# Nanobody variants against a YchJ-like protein

The target is a bacterial protein with a YchJ-like middle NTF2-like domain. The binding site spans helices, strands and loops, mixing aromatic and aliphatic side chains with acidic ones. The binder is a 123-residue nanobody.

Target sequence: MQCYCGSKKDFSGCCEPFLKDSSKPLTCEELMRSRYSAYLLVNADYIINTTVKENRYEDDLELIKEYAKSVTWLSLEILHVEKNIVEFKAYYRDVNGVKVQHEKSNFVYEDDMWLYKDGKLFNSKIERNKPCPCGSGKKYKKCCEKQATL

Starting nanobody: QLQLQESGPGLVKPSETLSLTCTVSGGSVGSLYVFWSWIRQPPGKGLEWIGHIRGSGRAAYNPSLENRVTISVDTSKNQFSLKLSSVTAADTAVYYCARSYHPEKDSLDKNYRGQGTLVTVSS

The two are predicted to dock like this:
């Protein structure tokens, strides 16, 4: 099956080895793609274990699970990559329709692994004339925008 | 069990700064995996997102308000705060603090909200 992260590679050759801890991401982009897959799979332990230690809190496990379960994950779009930065749009659906989390995320390399540090969020709209994030091949305005229900 | 409680003056004079605090119990304001938001509802109008903050101190604001608004977090008191400067009668509203999983303003109705506090700007 194709990987959830939108790389167009097979899951077994993309994010799965990272999620199973049989290999480590070599770049912050690989880490970001694997964290998106982890959210889709509700793998909250992976999210915590790939967060810088100083930014971990006792209730994070439950918060991540609730967040990941609360939506239907649609697609991931990578906008920009630098050595320690990934800017992305993660598209999801909730009870109010299709939404986007647009984030410029900071990463660090510590203890021989890439870790998520924090990120800046942007207010972004889903473009009406672009292909729908759901993957139907239709424009958003003629697809999920029209059907903004559960 | 998460609880959010707004506190601050219910009456503010025009041109002054509106200042509110949200006290959080049953959760940590320092978490990166939620957003701590301020929302308001002017009389007879819908909800308006003011802005949010993550525990790291990174904030984002409604563009229409960003020149007048500051949101801050105090992890030692488990609180986050709103300051809105140069208020006018148009800033009269019920103000809510909220926890959200998503930063988008369209998610405001799904958030865990406090009971709200009325702030009146009296000319």
């Amino acid at each position: 099956m194709q990987c959830y992260c939108g790389s167009k590679k097979d899951f077994s050759g993309c994010c799965e080895p990272f999620l199973k801890d049989s290999s480590k991401p070599l770049t912050c982009e690989e880490l970001m793609r694997s964290r998106y897959s982890a959210y889709l799979l509700v793998n909250a332990d992976y999210i915590i274990n790939t967060t810088v230690k100083e930014n971990r809190y006792e209730d994070d496990l439950e918060l991540i699970k609730e967040y990941a379960k609360s939506v239907t994950w649609l697609s991931l779009e990578i906008l920009h990559v630098e050595k320690n930065i990934v800017e992305f749009k993660a598209y999801y659906r909730d009870v109010n329709g299709v939404k986007v989390q647009h984030e410029k995320s900071n990463f660090v390399y510590e203890d021989d692994m890439w870790l998520y540090k924090d990120g800046k969020l942007f207010n972004s709209k889903i473009e009406r004339n672009k292909p729908c994030p759901c993957g139907s091949g239709k424009k958003y305005k003629k697809c999920c925008e029209k059907q903004a229900t559960l | 069990q998460l609880q959010l409680q707004e506190s601050g003056p219910g009456l503010v004079k025009p041109s002054e700064t509106l200042s509110l605090t949200c006290t959080v119990s049953g959760g940590s304001v320092g978490s990166l995996y939620v957003f701590w938001s301020w929302i308001r509802q002017p009389p007879g109008k819908g909800l308006e997102w003011i802005g949010h903050i993550r525990g790291s101190g990174r904030a984002a604001y409604n563009p229409s308000l960003e020149n007048r608004v500051t949101i801050s977090v105090d992890t030692s008191k488990n609180q986050f705060s709103l300051k809105l400067s140069s208020v006018t009668a148009a800033d009269t509203a019920v103000y809510y603090c909220a926890r959200s999983y998503h930063p988008e303003k369209d998610s405001l109705d799904k958030n865990y909200r406090g009971q709200g506090t009325l702030v009146t700007v009296s000319s």

Every structure and binding outcome here is computed, not measured. Each variant is ranked against the running best, initially the starting nanobody. Numbering is sequential along each chain, with no antibody scheme, and residues are the nanobody's unless marked as the target's.

## Y101L

Problem: Does Y101L make the binder less sticky?

Solution: Yes, it is predicted to be far less sticky. In CDR3, Y101 rests against target helix residues E66 and Y67. With leucine, no reliable binding pose emerges, suggesting that the ring matters in this sequence context.

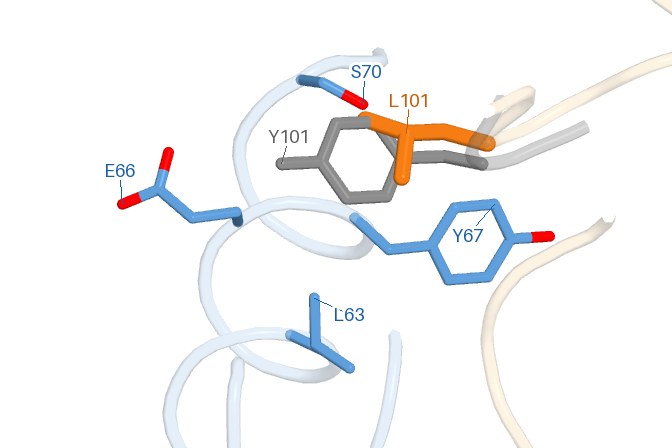
Y101L overlaid on the earlier pose, with the old side chain gray, the new one orange and target residues, including E66 and Y67, blue. The close-ups each come from a single predicted structure, whose polar contacts are dashed; the text goes by what most predictions agree on, which may be fewer bonds.

## L32P+H102I

Problem: Is L32P+H102I likely to harm binding?

Solution: Yes, the predicted harm is large. L32 touches target N55 and Y116, and H102 meets target Y67, V71 and Y92. The variant cannot be placed reliably. Proline may distort CDR1, or isoleucine may fit poorly among the target's rings.

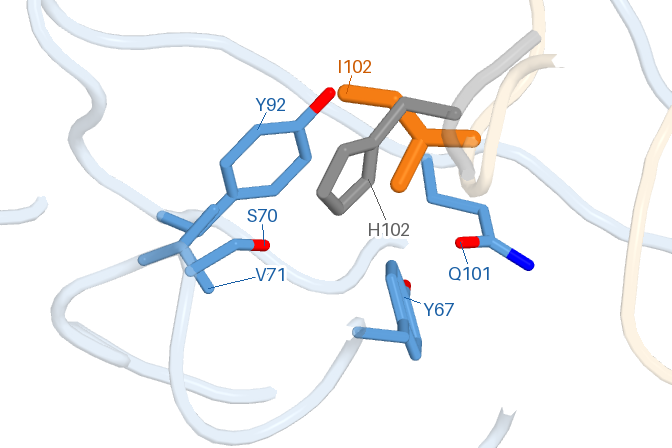
H102I overlaid on the earlier pose, near target Y67, V71 and Y92.

## R58N+A60Y

Problem: Is R58N+A60Y a favorable change?

Solution: Yes, it is predicted to be favorable and becomes the running best. In CDR2, position 58 trades a salt bridge with target D118 for packing against target K120. A60 only grazes target L121, whereas Y60 reaches target F122. Aromatic packing may outweigh losing both the bridge and W49's contact with target N123, though neither mutation is tested alone.

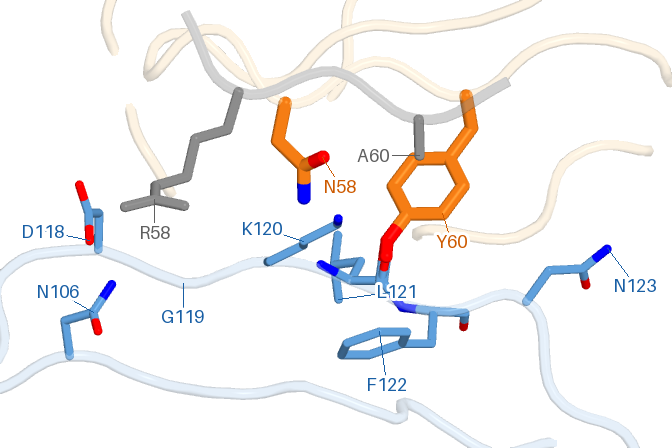
R58N+A60Y beside target D118, K120, L121 and F122.

## S28Y

Problem: Is binding gained or reduced with S28Y?

Solution: Predicted binding is reduced. In CDR1, S28 touches target Y57 and hydrogen-bonds to target D59 through both side chain and backbone. With tyrosine the pose changes, and new contacts with target N55, Y57, D118 and G119 apparently fail to compensate.

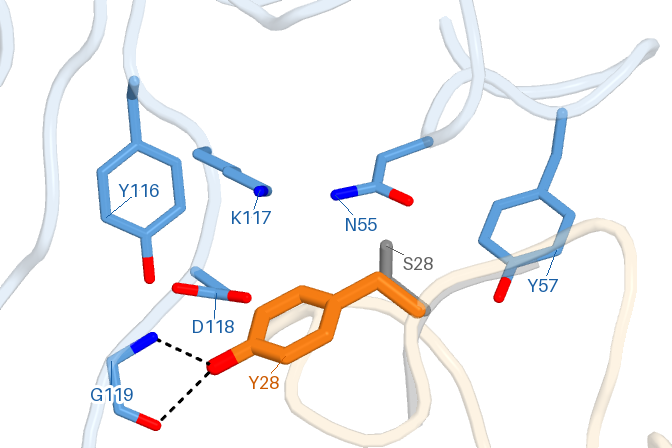
S28Y near target N55, Y57 and D118, with the old binder overlaid on the new pose.

## Y33S+R54S

Problem: Can Y33S+R54S be regarded as beneficial?

Solution: No, it is predicted to be highly detrimental, leaving no dependable pose. Y33 in CDR1 hydrogen-bonds to target R35 and T51 and lies against target I47, D60 and I64. R54 in CDR2 forms a salt bridge with target E103 and a hydrogen bond with target Y116. Serine is probably too short for either job.

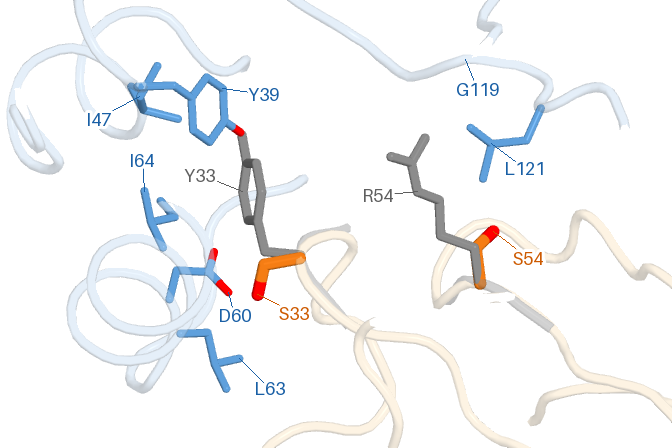
Y33S+R54S overlaid on the earlier pose, near target I47, I64 and L121.

## G27N+S28W

Problem: Any binding penalty from G27N+S28W?

Solution: Yes, a large predicted penalty, with no convincing complex. G27 only brushes target D59, but tryptophan removes the S28 hydroxyl that bonds to it. Added bulk or lost glycine flexibility could also disturb the loop.

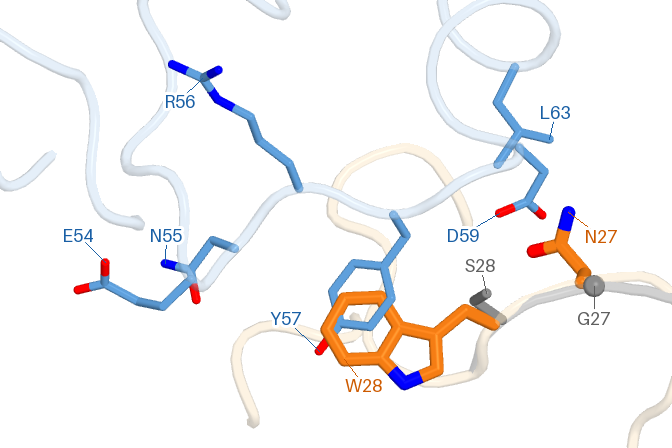
G27N+S28W overlaid on the earlier pose, near target Y57 and D59.

## Y60F+K105I

Problem: Does Y60F+K105I loosen the binder's grip?

Solution: Yes, the modeled grip is weaker. F60 lacks tyrosine's hydroxyl but still meets target F122, plus target L121. Position 105 has no lasting contact before or after. Elsewhere, Y33 loses its bond to target R35 and P103 its contact with target Q101; which mutation is responsible is unclear.

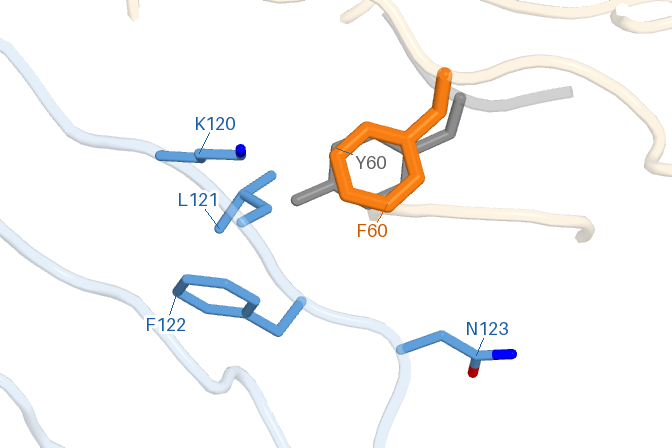
Y60F beside target L121 and F122.

## Y33K

Problem: Is Y33K likely to be harmful?

Solution: Yes, predicted binding falls sharply, and no trustworthy pose remains. A flexible, charged lysine presumably cannot replace a ring that sits against target I47 and I64 while its hydroxyl makes hydrogen bonds, even with acidic target D60 nearby.

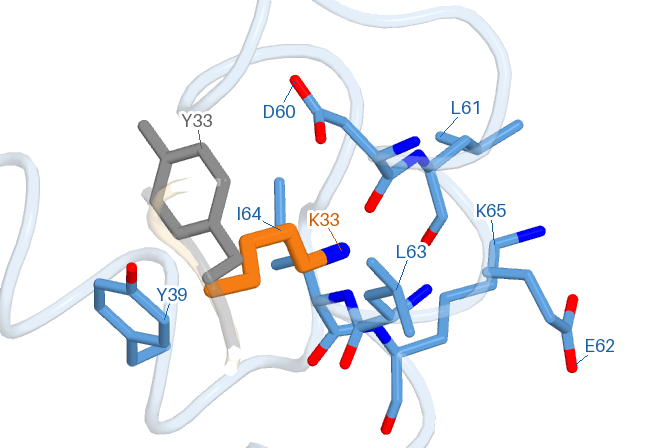
Y33K overlaid on the earlier pose, near target D60, L63 and I64.

## S28I+N58P

Problem: Does S28I+N58P favor binding?

Solution: No, it is predicted to be strongly unfavorable, with no settled placement. Isoleucine cannot reproduce serine's side-chain bond to target D59. Proline replaces the asparagine touching target K120 and may strain CDR2. Either could be responsible.

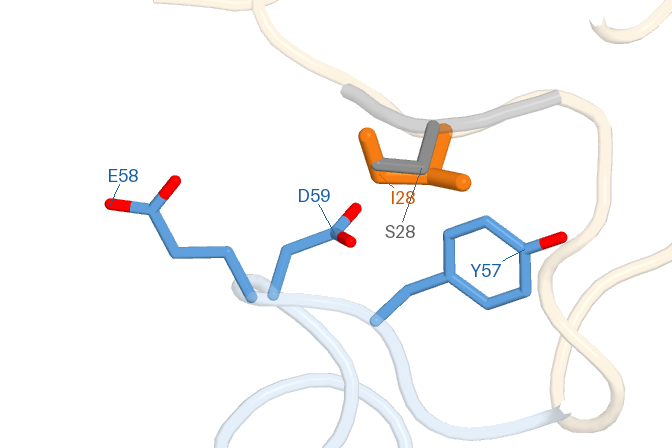
S28I overlaid on the earlier pose, near target Y57, E58 and D59.

## Y33L+Y60S

Problem: Does binding rise or fall with Y33L+Y60S?

Solution: Predicted binding falls steeply, and the pose becomes uncertain. Leucine is hydrophobic but cannot supply Y33's hydrogen bonds to target R35 and T51, while serine removes the ring facing target F122. Both losses may contribute.

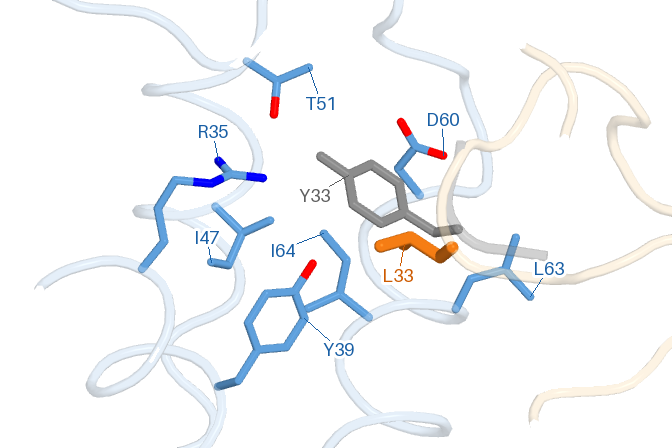
Y33L among target R35, I47, T51 and I64.

## V34A+Y101L

Problem: Can V34A+Y101L be considered helpful for engaging the target?

Solution: Yes, it is predicted to help and becomes the running best. A34 largely withdraws from target L63. L101 keeps contact with target L63 and E66, but loses tyrosine's hydrogen bond to the latter and its contact with target Y67. Y33 and R99 now reach target L63, and P103 reaches target Y67, although S28 loses its backbone bond to target D59.

Smaller side chains may let the loops resettle around the helix. Since Y101L alone fares badly in the starting nanobody, its effect seems to depend on V34A, R58N+A60Y or both.

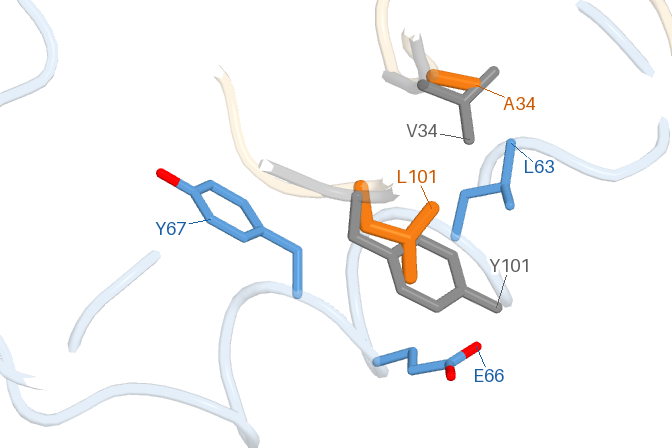
V34A+Y101L beside target L63, E66 and Y67.

## S31I

Problem: Does S31I carry a binding penalty?

Solution: Yes, a heavy one is predicted. S31 hydrogen-bonds to target D60, whereas I31 merely skims target N55 in a different pose. The small hydroxyl probably helps position CDR1.

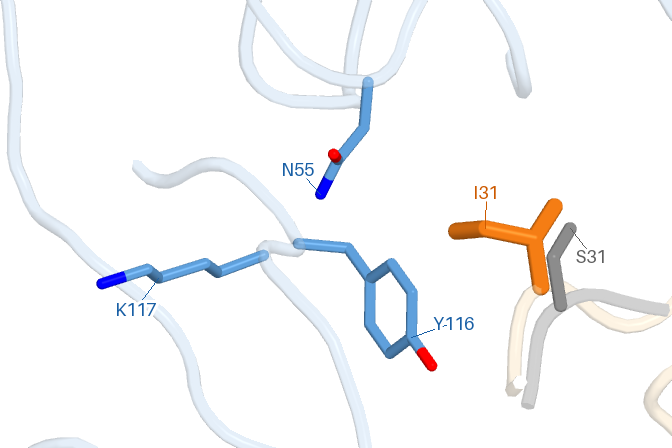
S31I near target N55, Y116 and K117, with the old binder overlaid on the new pose.

## P103E+Y112G

Problem: Is the binder less sticky with P103E+Y112G?

Solution: Yes, it is expected to be less sticky. P103 nestles against target Y67, Q101 and L121; glutamate keeps only the last, and D109 loses its hydrogen bond to target N96. Proline's compact ring may fit better here. Position 112 makes no consistent contact either way, but could affect CDR3's shape.

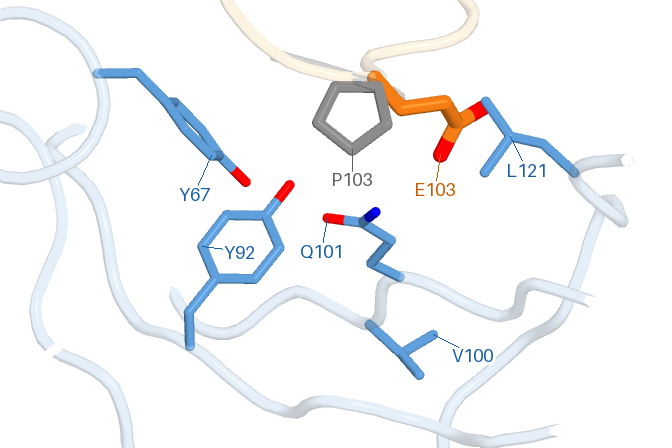
P103E beside target Y67, Q101 and L121.

## S31G+L32Q

Problem: Is S31G+L32Q likely to hurt binding?

Solution: Yes, predicted binding is far weaker. Glycine gives up the hydrogen bond to target D60. Glutamine exchanges leucine's packing against target N55 and Y116 for a bond to the target K117 backbone and contact with target D118. These gains seem insufficient, even with S28's backbone bond to target D59 restored.

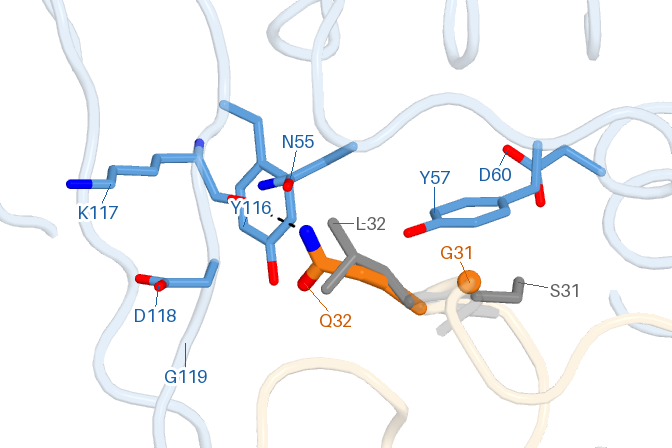
S31G+L32Q near target N55, D60, Y116 and K117.

## L32F+L101W

Problem: Is L32F+L101W favorable for binding?

Solution: No, the prediction is very unfavorable and gives no reliable pose. L32 fits against target N55 and Y116, and L101 against target L63 and E66. Larger rings may crowd either spot.

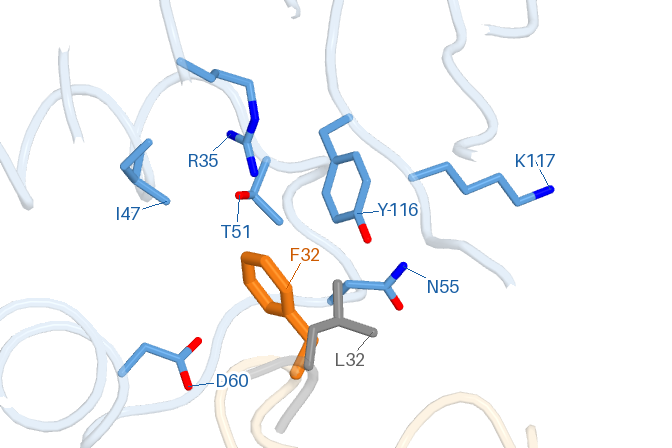
L32F overlaid on the earlier pose, near target N55 and Y116.

## K105F

Problem: Is binding gained or reduced with K105F?

Solution: Predicted binding is gained, making this the running best. Lysine has no steady partner, whereas phenylalanine lies against target L121, F122 and N123, a largely hydrophobic patch that plausibly suits its ring. S28 also gains backbone and side-chain bonds to target D59.

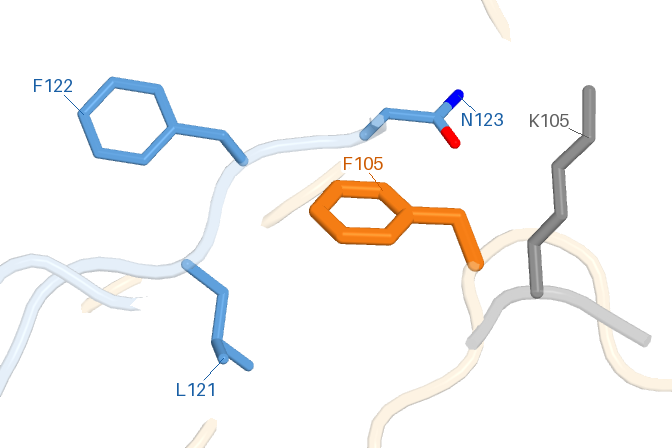
K105F beside target L121, F122 and N123.

## V34A+R58N+A60Y+Y101L+K105F

This combination is the overall best, with a confidently modeled interface and predicted binding far better than the start's.

Final nanobody: QLQLQESGPGLVKPSETLSLTCTVSGGSVGSLYAFWSWIRQPPGKGLEWIGHIRGSGNAYYNPSLENRVTISVDTSKNQFSLKLSSVTAADTAVYYCARSLHPEFDSLDKNYRGQGTLVTVSS

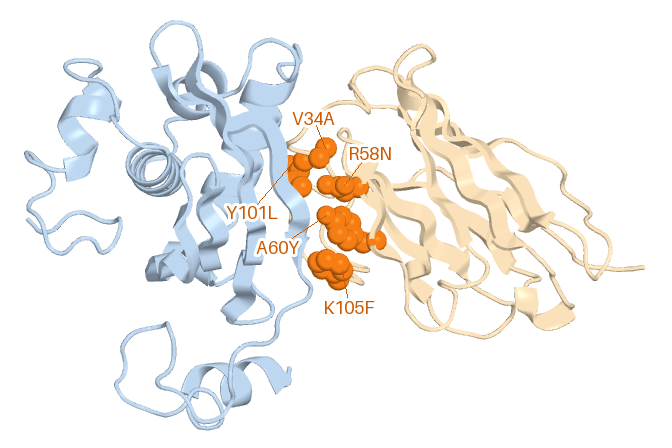
The final complex, with the target pale blue, the nanobody pale orange and mutated side chains as orange spheres.

## What this target wants

In CDR1, the predictions favor small hydroxyl side chains at 28 and 31 for target D59 and D60, leucine at 32, and tyrosine at 33 for combined packing and hydrogen bonding. In CDR2, they favor keeping R54 opposite target E103, alongside N58 and Y60, which bond to the target backbone at G119 and L121 in the final model.

In CDR3, they favor hydrophobic contact: L101, accompanied by A34, against target L63; P103, next to H102, against target Y67; and F105 against target L121 and F122. Evidence is most direct at 28, 31, 33 and 105, where single mutations isolate the effect. The predictions argue against bulky replacements for S28 or S31, losing Y33's ring and hydroxyl, and assuming that a mutation behaves alike in every background.